Fitting a Nanobody to the Strands of a Thioesterase Domain

An exposed β-sheet offers a binder few places to bury a side chain. The site on this thioesterase domain-containing protein mixed small nonpolar patches of valine and alanine with charges of both signs, so a nanobody had to cover the patches without stripping water from charges it could not pair. All structures were computer models, and effects on binding were predicted from them rather than measured.

Target sequence: MNANTHLRINPDLCGRPISLAPGQAVARLTATTAMAADDRGLVHGGFVFGLADYAAMLAVNDPLVVLGAADIRFTAPAIVGDELEAEATVRETAGKKRLVDVVVRREAETVLTGSFTCFVPAAHVLSR

Starting nanobody: QVQLQESGGGLVQPGGSLRLSCAASGFTFRSSVMSWVRQAPGEGREWVSDIRPLTGLLFYADSVKGRFTIARDNVKNTLYLLMDSLKSDDTAVYYCARSKILPPVGDIDYIDHWGQGTQVTVSS

In silico complex, binder last:
């Protein structure tokens, strides 16, 4: 199964698809020094969120999918050198709406949990 | 309707082995996180193992790592727990479990359906 969305995403900053199935995705990101927030190697939370969001988009896997909202918790810090995996599952489909659960892990340790409200509109959101 | 039915428990001597099975129905088994959870007499419920969908990654509590193996058969919709090198501390009721939403590894608060449980007793 191939990715049908976010085809111009930068995989070095946002992650790479590992596995895809209808309503499910796993994406992986290696945390690099480009993502560091400080000299201690703390990874900026925006990159962990970006990986989670990408996994959610891949789980929906529609060319027109967009994120509408997210409710997330950071449950552990990410560190330069971490191999992060985001697992995403579509929990609910209602009309254009897709509610997607995401968990991001370093090995067995959860670093982010979240619920992503995604939409599949009839046309590209930039169409006018 | 979600249904989970465990079997395979029993009495075994220390060092022995058992295989637990859980027949599942009423949901999309292959796309769910499935878990084993145990409860010893007088204790709270303790997470034992998860199997993640899609990747098939396996996770274990430290107390059982190296001795227990979780497996799933998506054709038969059956979850397994292969238990080797059993100790008296493994005596418990073992539950097959399913989460309604995607759980963090080892977080039993996400479980919305429990089987009836199967007793495992390890004694000489």
């Amino acid at each position: 199964m191939n990715a049908n969305t976010h085809l111009r995403i930068n995989p070095d900053l946002c992650g790479r698809p590992i596995s895809l199935a209808p309503g499910q995705a796993v994406a992986r990101l290696t945390a690099t020094t480009a993502m560091a927030a400080d000299d201690r190697g703390l990874v900026h939370g925006g990159f962990v969120f970006g990986l989670a969001d990408y996994a959610a988009m891949l789980a929906v896997n529609d060319p027109l999918v967009v994120l509408g909202a997210a409710d997330i918790r950071f449950t552990a810090p990410a560190i330069v050198g971490d191999e992060l995996e985001a697992e995403a599952t579509v929990r609910e489909t209602a009309g254009k709406k897709r509610l997607v659960d995401v968990v991001v892990r370093r090995e067995a340790e959860t670093v982010l949990t979240g619920s992503f409200t995604c939409f599949v509109p009839a046309a590209h959101v930039l169409s006018r | 309707q979600v249904q989970l039915q465990e079997s395979g428990g029993g009495l075994v001597q220390p060092g022995g082995s058992l295989r637990l099975s859980c027949a599942a129905s009423g949901f999309t088994f292959r796309s769910s996180v499935m878990s084993w959870v145990r409860q010893a007499p007088g204790e709270g419920r303790e997470w034992v193992s998860d199997i993640r969908p899609l990747t098939g990654l396996l996770f274990y509590a430290d107390s059982v790592k190296g001795r227990f193996t979780i497996a799933r058969d998506n054709v038969k919709n059956t979850l397994y727990l292969l238990m080797d090198s059993l100790k008296s501390d493994d005596t418990a009721v073992y539950y097959c479990a399913r989460s309604k939403i995607l759980p963090p590894v080892g977080d039993i608060d996400y479980i919305d359906h429990w089987g009836q449980g199967t007793q495992v007793t390890v004694s000489s």

Residues are numbered sequentially along each chain, not by an antibody convention. Each candidate was compared with the parent sequence, the best design up to that point.

1. Arg52Ser + Pro53Thr changed neighbouring residues in the nanobody's CDR2. Arg52 had formed a salt bridge with target Glu87, while Pro53 had grazed target Gln24 and Glu87. The candidate was a far poorer predicted binder and could not be placed reliably on the target. Losing the ion pair was a plausible cause, although removing proline might also have loosened the loop.

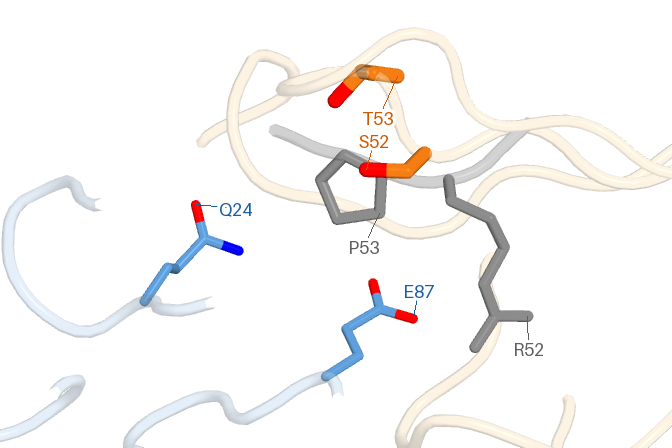
Arg52Ser + Pro53Thr overlaid on the parent pose near target Gln24 and Glu87, with old side chains gray, new ones orange and target residues blue. The close-ups each come from a single predicted structure, whose polar contacts are dashed; only those that persist from model to model count as bonds in the text.

2. Val105Phe enlarged a CDR3 side chain that had lightly touched target Arg105, Ala108 and Thr110. The modelled interaction became much weaker, and no dependable binding position emerged. The aromatic ring may have been too large for the available space, or may have altered the loop's shape.

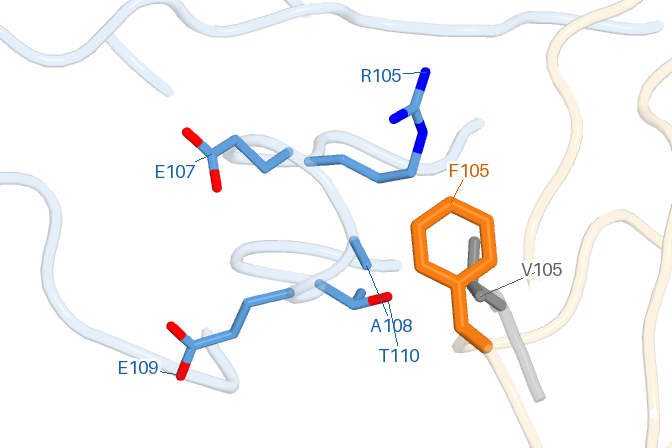
Val105Phe overlaid on the parent pose beside target Arg105, Ala108 and Thr110.

3. Leu54Gln + Thr55Ile made one CDR2 position more polar and the next less so. Leu54 had rested against target Ser19, Leu20, Gln24 and Ala25, and Thr55 against target Val26. The result was a much poorer predicted binder, whose contacts could not be assigned. Burying an amide in place of leucine could have been costly, but so could the added bulk at position 55.

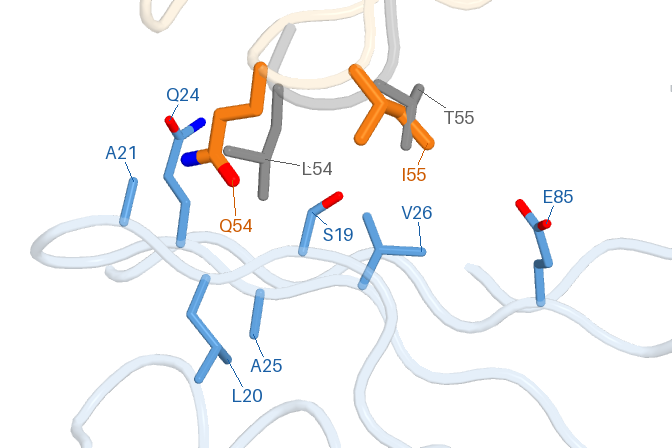
Leu54Gln + Thr55Ile overlaid on the parent pose near target Ser19, Leu20, Gln24, Ala25 and Val26.

4. Ser31Thr + Arg52Gln altered two polar contacts: a backbone hydrogen bond between CDR1 Ser31 and target Gln24, and the salt bridge from Arg52 to target Glu87. The modelled interaction weakened greatly, leaving the complex uncertain. Neither glutamine nor the earlier serine carried a charge, which suggested that position 52 needed one, though each had come with a second mutation.

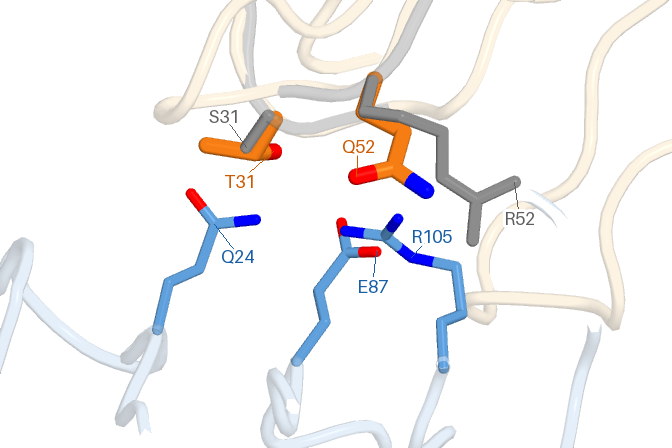
Ser31Thr + Arg52Gln overlaid on the parent pose with target Gln24, Glu87 and Arg105.

5. Leu54Ser + Leu102Val shortened two leucines. Leu54 had covered the patch around target Ala25. In CDR3, Leu102 had lain against target Glu87, Asp101, Val102 and Val103, with a backbone hydrogen bond to that aspartate. This was a far poorer predicted binder with no trustworthy placement, probably because nonpolar packing was lost in one or both loops.

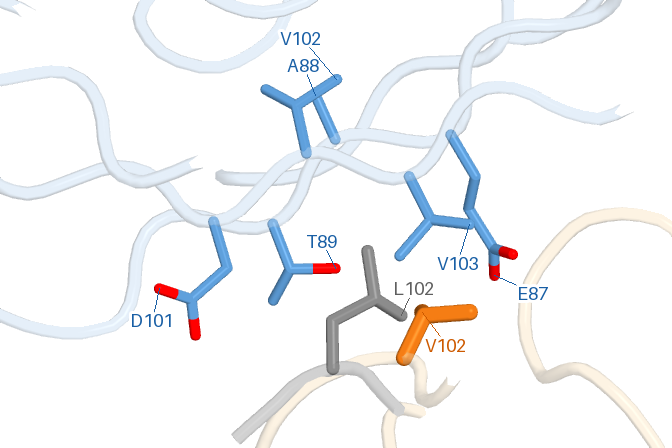
Leu102Val overlaid on the parent pose among target Glu87, Asp101, Val102 and Val103.

6. Leu102Lys put a positive charge where the CDR3 leucine had contacted the target's acidic Glu87 and Asp101 and two of its valines. A much weaker modelled interaction resulted, and no new ion pair could be established. The position appeared to favor a nonpolar side chain despite the nearby acids, whose methylene groups can themselves serve as packing surface.

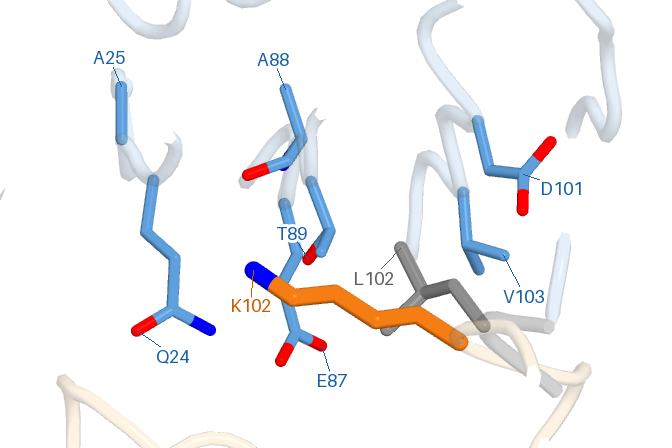
Leu102Lys overlaid on the parent pose near target Glu87, Thr89, Asp101 and Val103.

7. Ile101Ser replaced the CDR3 residue that had leaned on target Arg91. It gave a far poorer predicted binder, with no well-defined orientation. Arginine has a hydrocarbon stem that isoleucine can shield, and serine was probably too short and polar to do the same.

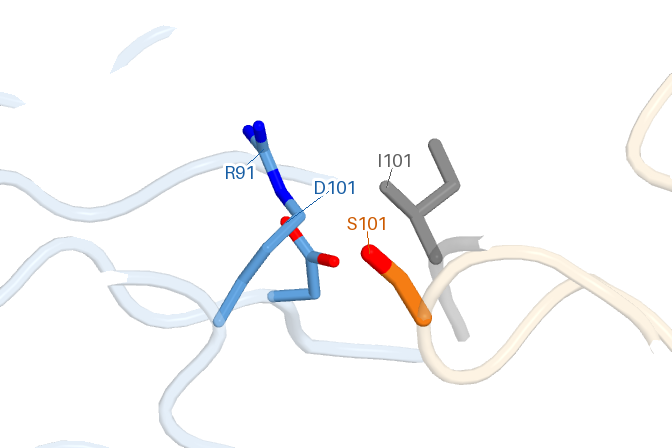
Ile101Ser overlaid on the parent pose beside target Arg91 and Asp101.

8. Ser31Ala + Ile101Ser repeated the mutation opposite target Arg91 and removed the hydroxyl from the CDR1 residue that had bonded to target Gln24. Again the modelled interaction was much weaker and its geometry unreliable. Since Ile101Ser had done comparable damage alone, little could be inferred about the alanine.

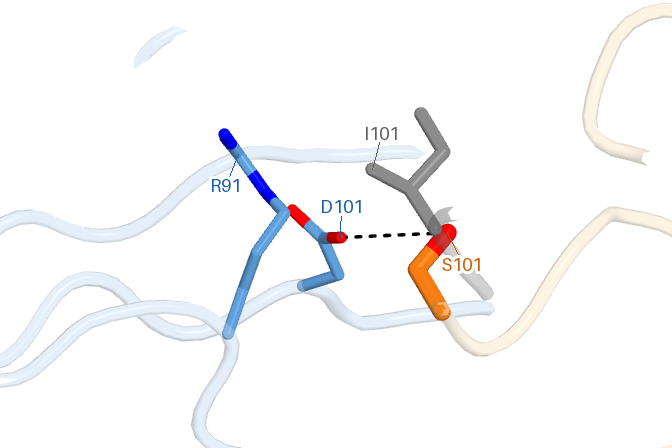
Ile101Ser with target Arg91 and Asp101.

9. Pro104Thr exchanged a CDR3 proline that had sat against target Thr110. The candidate proved a much poorer predicted binder, and the threonine's contacts remained unresolved. Proline supplies both a compact nonpolar surface and a restricted backbone, and either might have mattered.

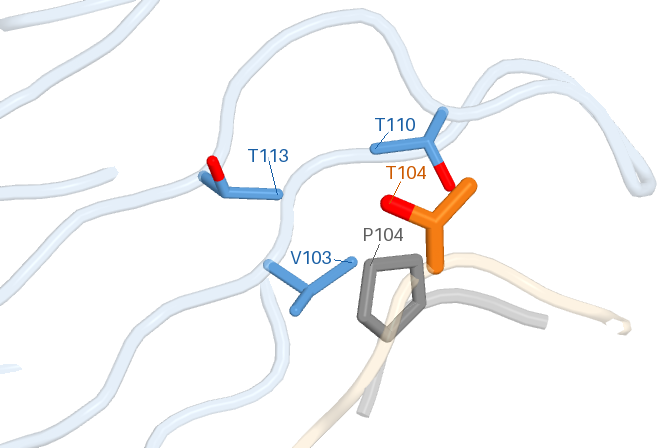
Pro104Thr overlaid on the parent pose near target Val103, Thr110 and Thr113.

10. Leu57Glu introduced an acid in CDR2, where leucine had only brushed target Glu85 and Arg105. The modelled interaction grew far weaker, with no credible arrangement of the two proteins. Repulsion from Glu85 may have outweighed any attraction to the arginine.

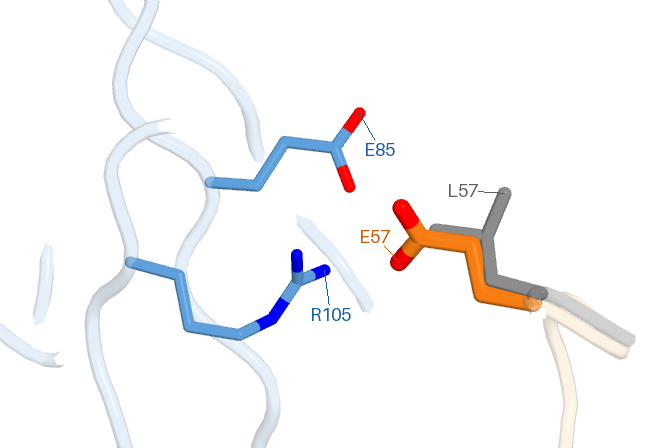
Leu57Glu overlaid on the parent pose with target Glu85 and Arg105.

11. Leu57Arg + Ile108Met placed the opposite charge beside target Glu85 and Arg105, and changed a CDR3 residue that had made no consistent target contact. This candidate was a better predicted binder and became the parent sequence. Met108 made no lasting contact either, while Arg57 lay near the like charges of target Arg28 and Arg105, so the contacts did not explain the gain. Attraction to Glu85 was possible, but the two mutations' effects could not be separated.

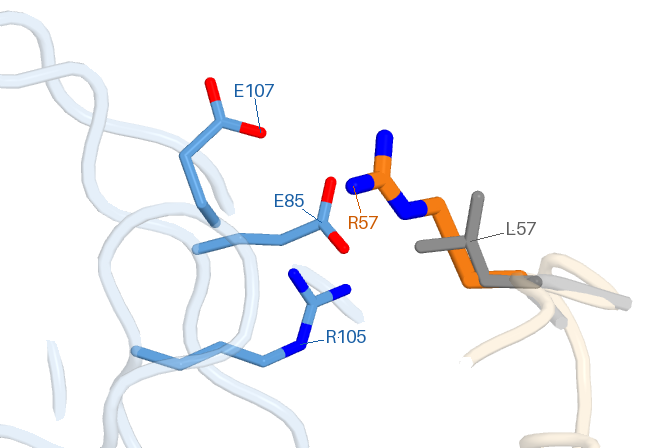
Leu57Arg with target Glu85, Arg105 and Glu107.

12. Leu54Gly + Thr55Gln was made in the new parent sequence, where Leu54 had spanned target Ser19, Leu20, Gln24, Ala25 and Val26, and Thr55 had also met Val26. The modelled interaction weakened sharply, and no reliable complex was obtained. Glycine presumably left the patch uncovered and the loop more flexible, though the glutamine might have contributed.

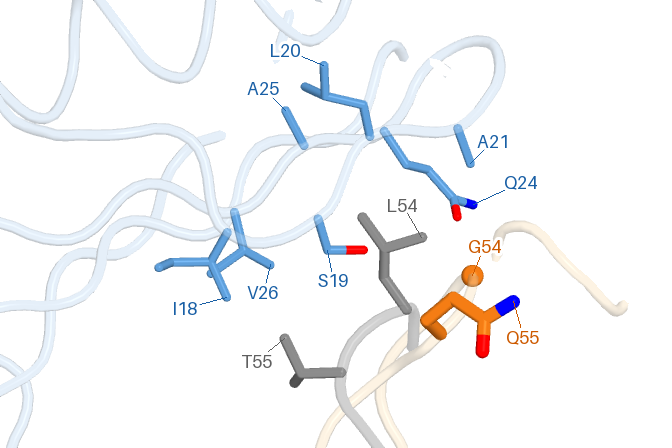
Leu54Gly + Thr55Gln near target Ser19, Leu20, Gln24, Ala25 and Val26.

13. Lys100Asp + Pro104Gln reversed a CDR3 charge that had been in marginal contact with target Arg91 and replaced the proline resting on target Thr110. A far poorer predicted binder resulted, its position on the target uncertain. Together with candidate 9, this pointed to the loss of proline, without excluding a cost from the aspartate.

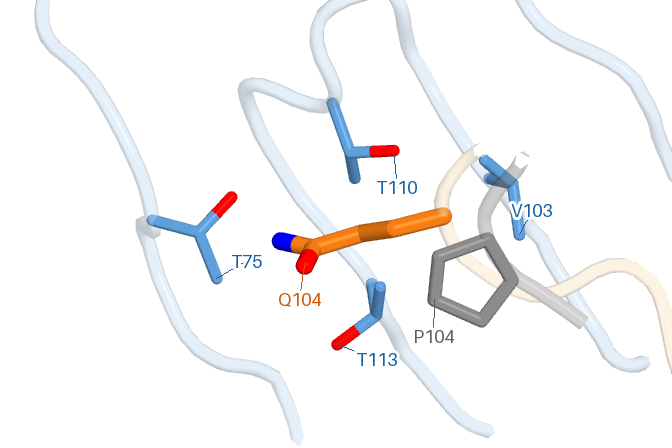
Pro104Gln overlaid on the parent pose near target Thr75, Val103, Thr110 and Thr113.

14. Ser31Ala + Leu54His trimmed the CDR1 partner of target Gln24 and put an imidazole where leucine had covered target Leu20, Ala25 and their neighbours. The modelled interaction was much weaker, with no interpretable contacts. A flat, polar ring could have been a poor substitute for leucine, although Ser31Ala had not been examined alone.

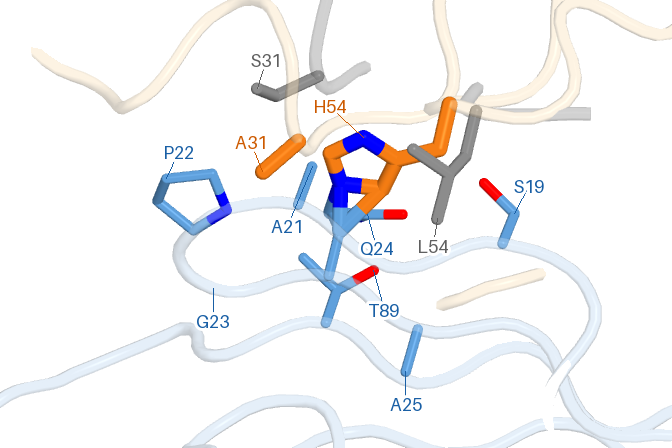
Ser31Ala + Leu54His with target Ser19, Ala21, Gln24 and Ala25.

15. Arg30Ser removed a positive charge from CDR1, at a residue that had no persistent contact with the target. The candidate was a better predicted binder, and the mutation joined Leu57Arg + Ile108Met in the parent sequence. Ser30 likewise lacked a regular partner, so any explanation had to be indirect, perhaps a change in loop conformation or overall charge.

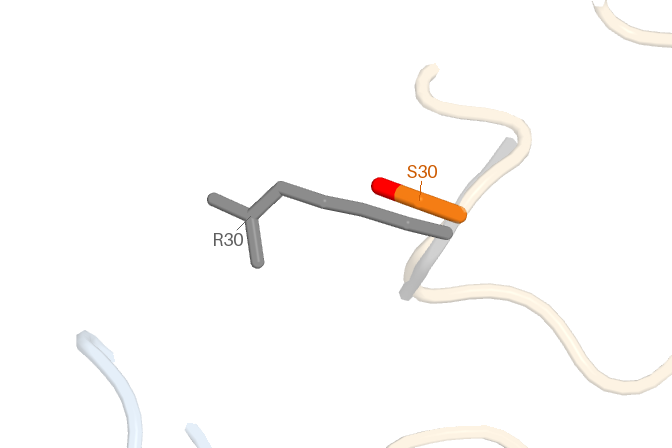
Arg30Ser, with no target residue close enough to be drawn.

16. Leu54Glu + Pro104Ala altered both CDR2 and CDR3. In the parent sequence, Leu54 had contacted target Ser19, Leu20, Ala21, Gln24 and Ala25, and Pro104 had still met target Thr110. The modelled interaction became far weaker, and the nanobody could not be positioned with confidence. A carboxylate on a largely nonpolar patch and the loss of proline were both plausible causes.

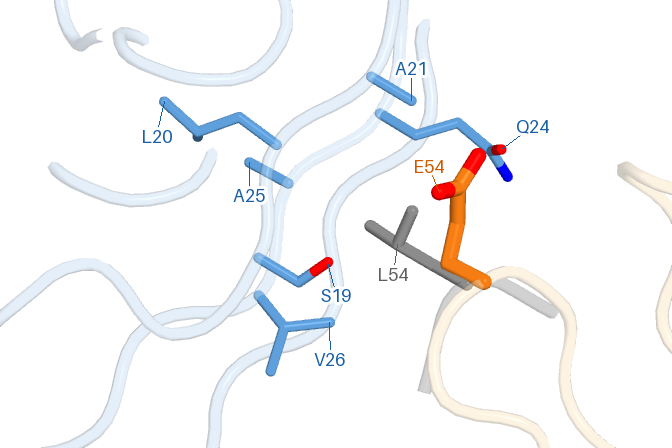
Leu54Glu overlaid on the parent pose near target Ser19, Leu20, Ala21, Gln24 and Ala25.

17. Leu54Ile + Val105Ala kept both positions nonpolar. Leu54 had occupied the same patch around target Ala25, and Val105 had skimmed target Arg105, Ala108 and Thr110. The pair made a much poorer predicted binder, without a dependable structure. Branching nearer the backbone at position 54, or lost bulk at position 105, might have spoiled the fit.

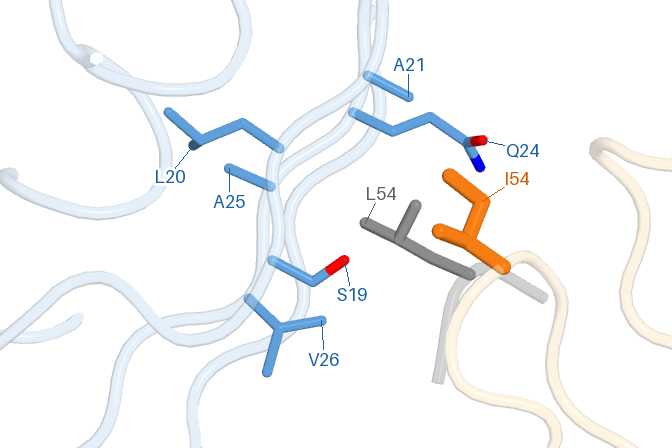
Leu54Ile overlaid on the parent pose beside target Ser19, Leu20, Ala21, Gln24 and Ala25.

18. Val105Ala alone shortened the CDR3 valine lying beside target Arg105, Ala108 and Thr110. The modelled interaction was far weaker, and the alanine's contacts could not be determined. This mutation could therefore have accounted for candidate 17, leaving the effect of Leu54Ile unknown. Because phenylalanine had also fared badly, valine's size and branching seemed important, possibly for shaping CDR3.

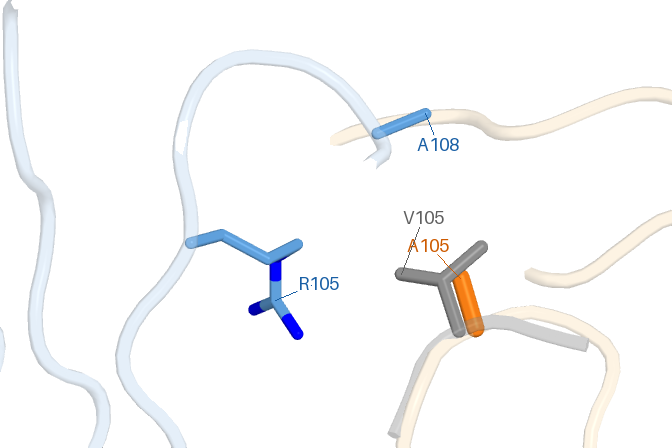
Val105Ala with target Arg105 and Ala108.

The best design was candidate 15, which carried Arg30Ser + Leu57Arg + Ile108Met. It was a far better predicted binder than the starting nanobody, although its interface was modelled with only moderate confidence.

Final sequence: QVQLQESGGGLVQPGGSLRLSCAASGFTFSSSVMSWVRQAPGEGREWVSDIRPLTGRLFYADSVKGRFTIARDNVKNTLYLLMDSLKSDDTAVYYCARSKILPPVGDMDYIDHWGQGTQVTVSS

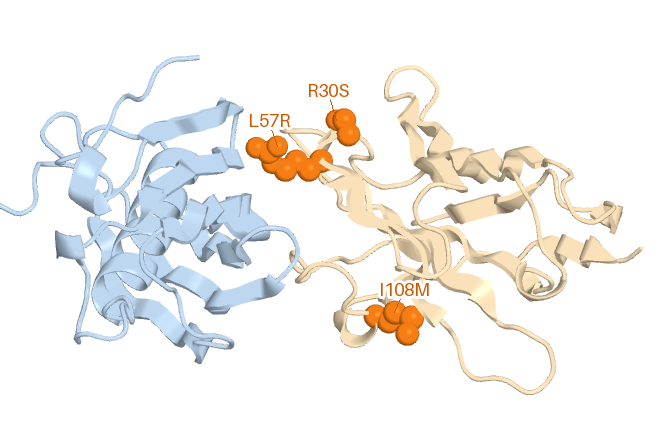
The final complex, with the target pale blue, the nanobody pale orange and the side chains that differ from the start as orange spheres.

The predictions favored nonpolar packing from two loops. In CDR2, Leu54 covered the patch around target Leu20 and Ala25, Thr55 met target Val26, and Phe59, which was never varied, lay against target Arg105 and Ala108. In CDR3, Ile101 rested on target Arg91, Leu102 on the surface around target Val103, and Pro104 on target Thr110. Polar contacts completed the interface: the backbone hydrogen bond between Ser31 and target Gln24, and the salt bridge from Arg52 to target Glu87. In the final model, Arg57 also formed a salt bridge with target Glu85, despite remaining near two target arginines.

The favored nanobody thus kept these contacts, with serine at position 30 and with Arg57 and Met108 taken together. The clearest things to avoid, each seen in a single mutation, were a small polar residue at 101, lysine at 102, threonine for proline at 104, a much larger or smaller residue than valine at 105, and an acid at 57. The predictions also favored keeping Arg52 and Leu54, although that evidence came only from paired mutations.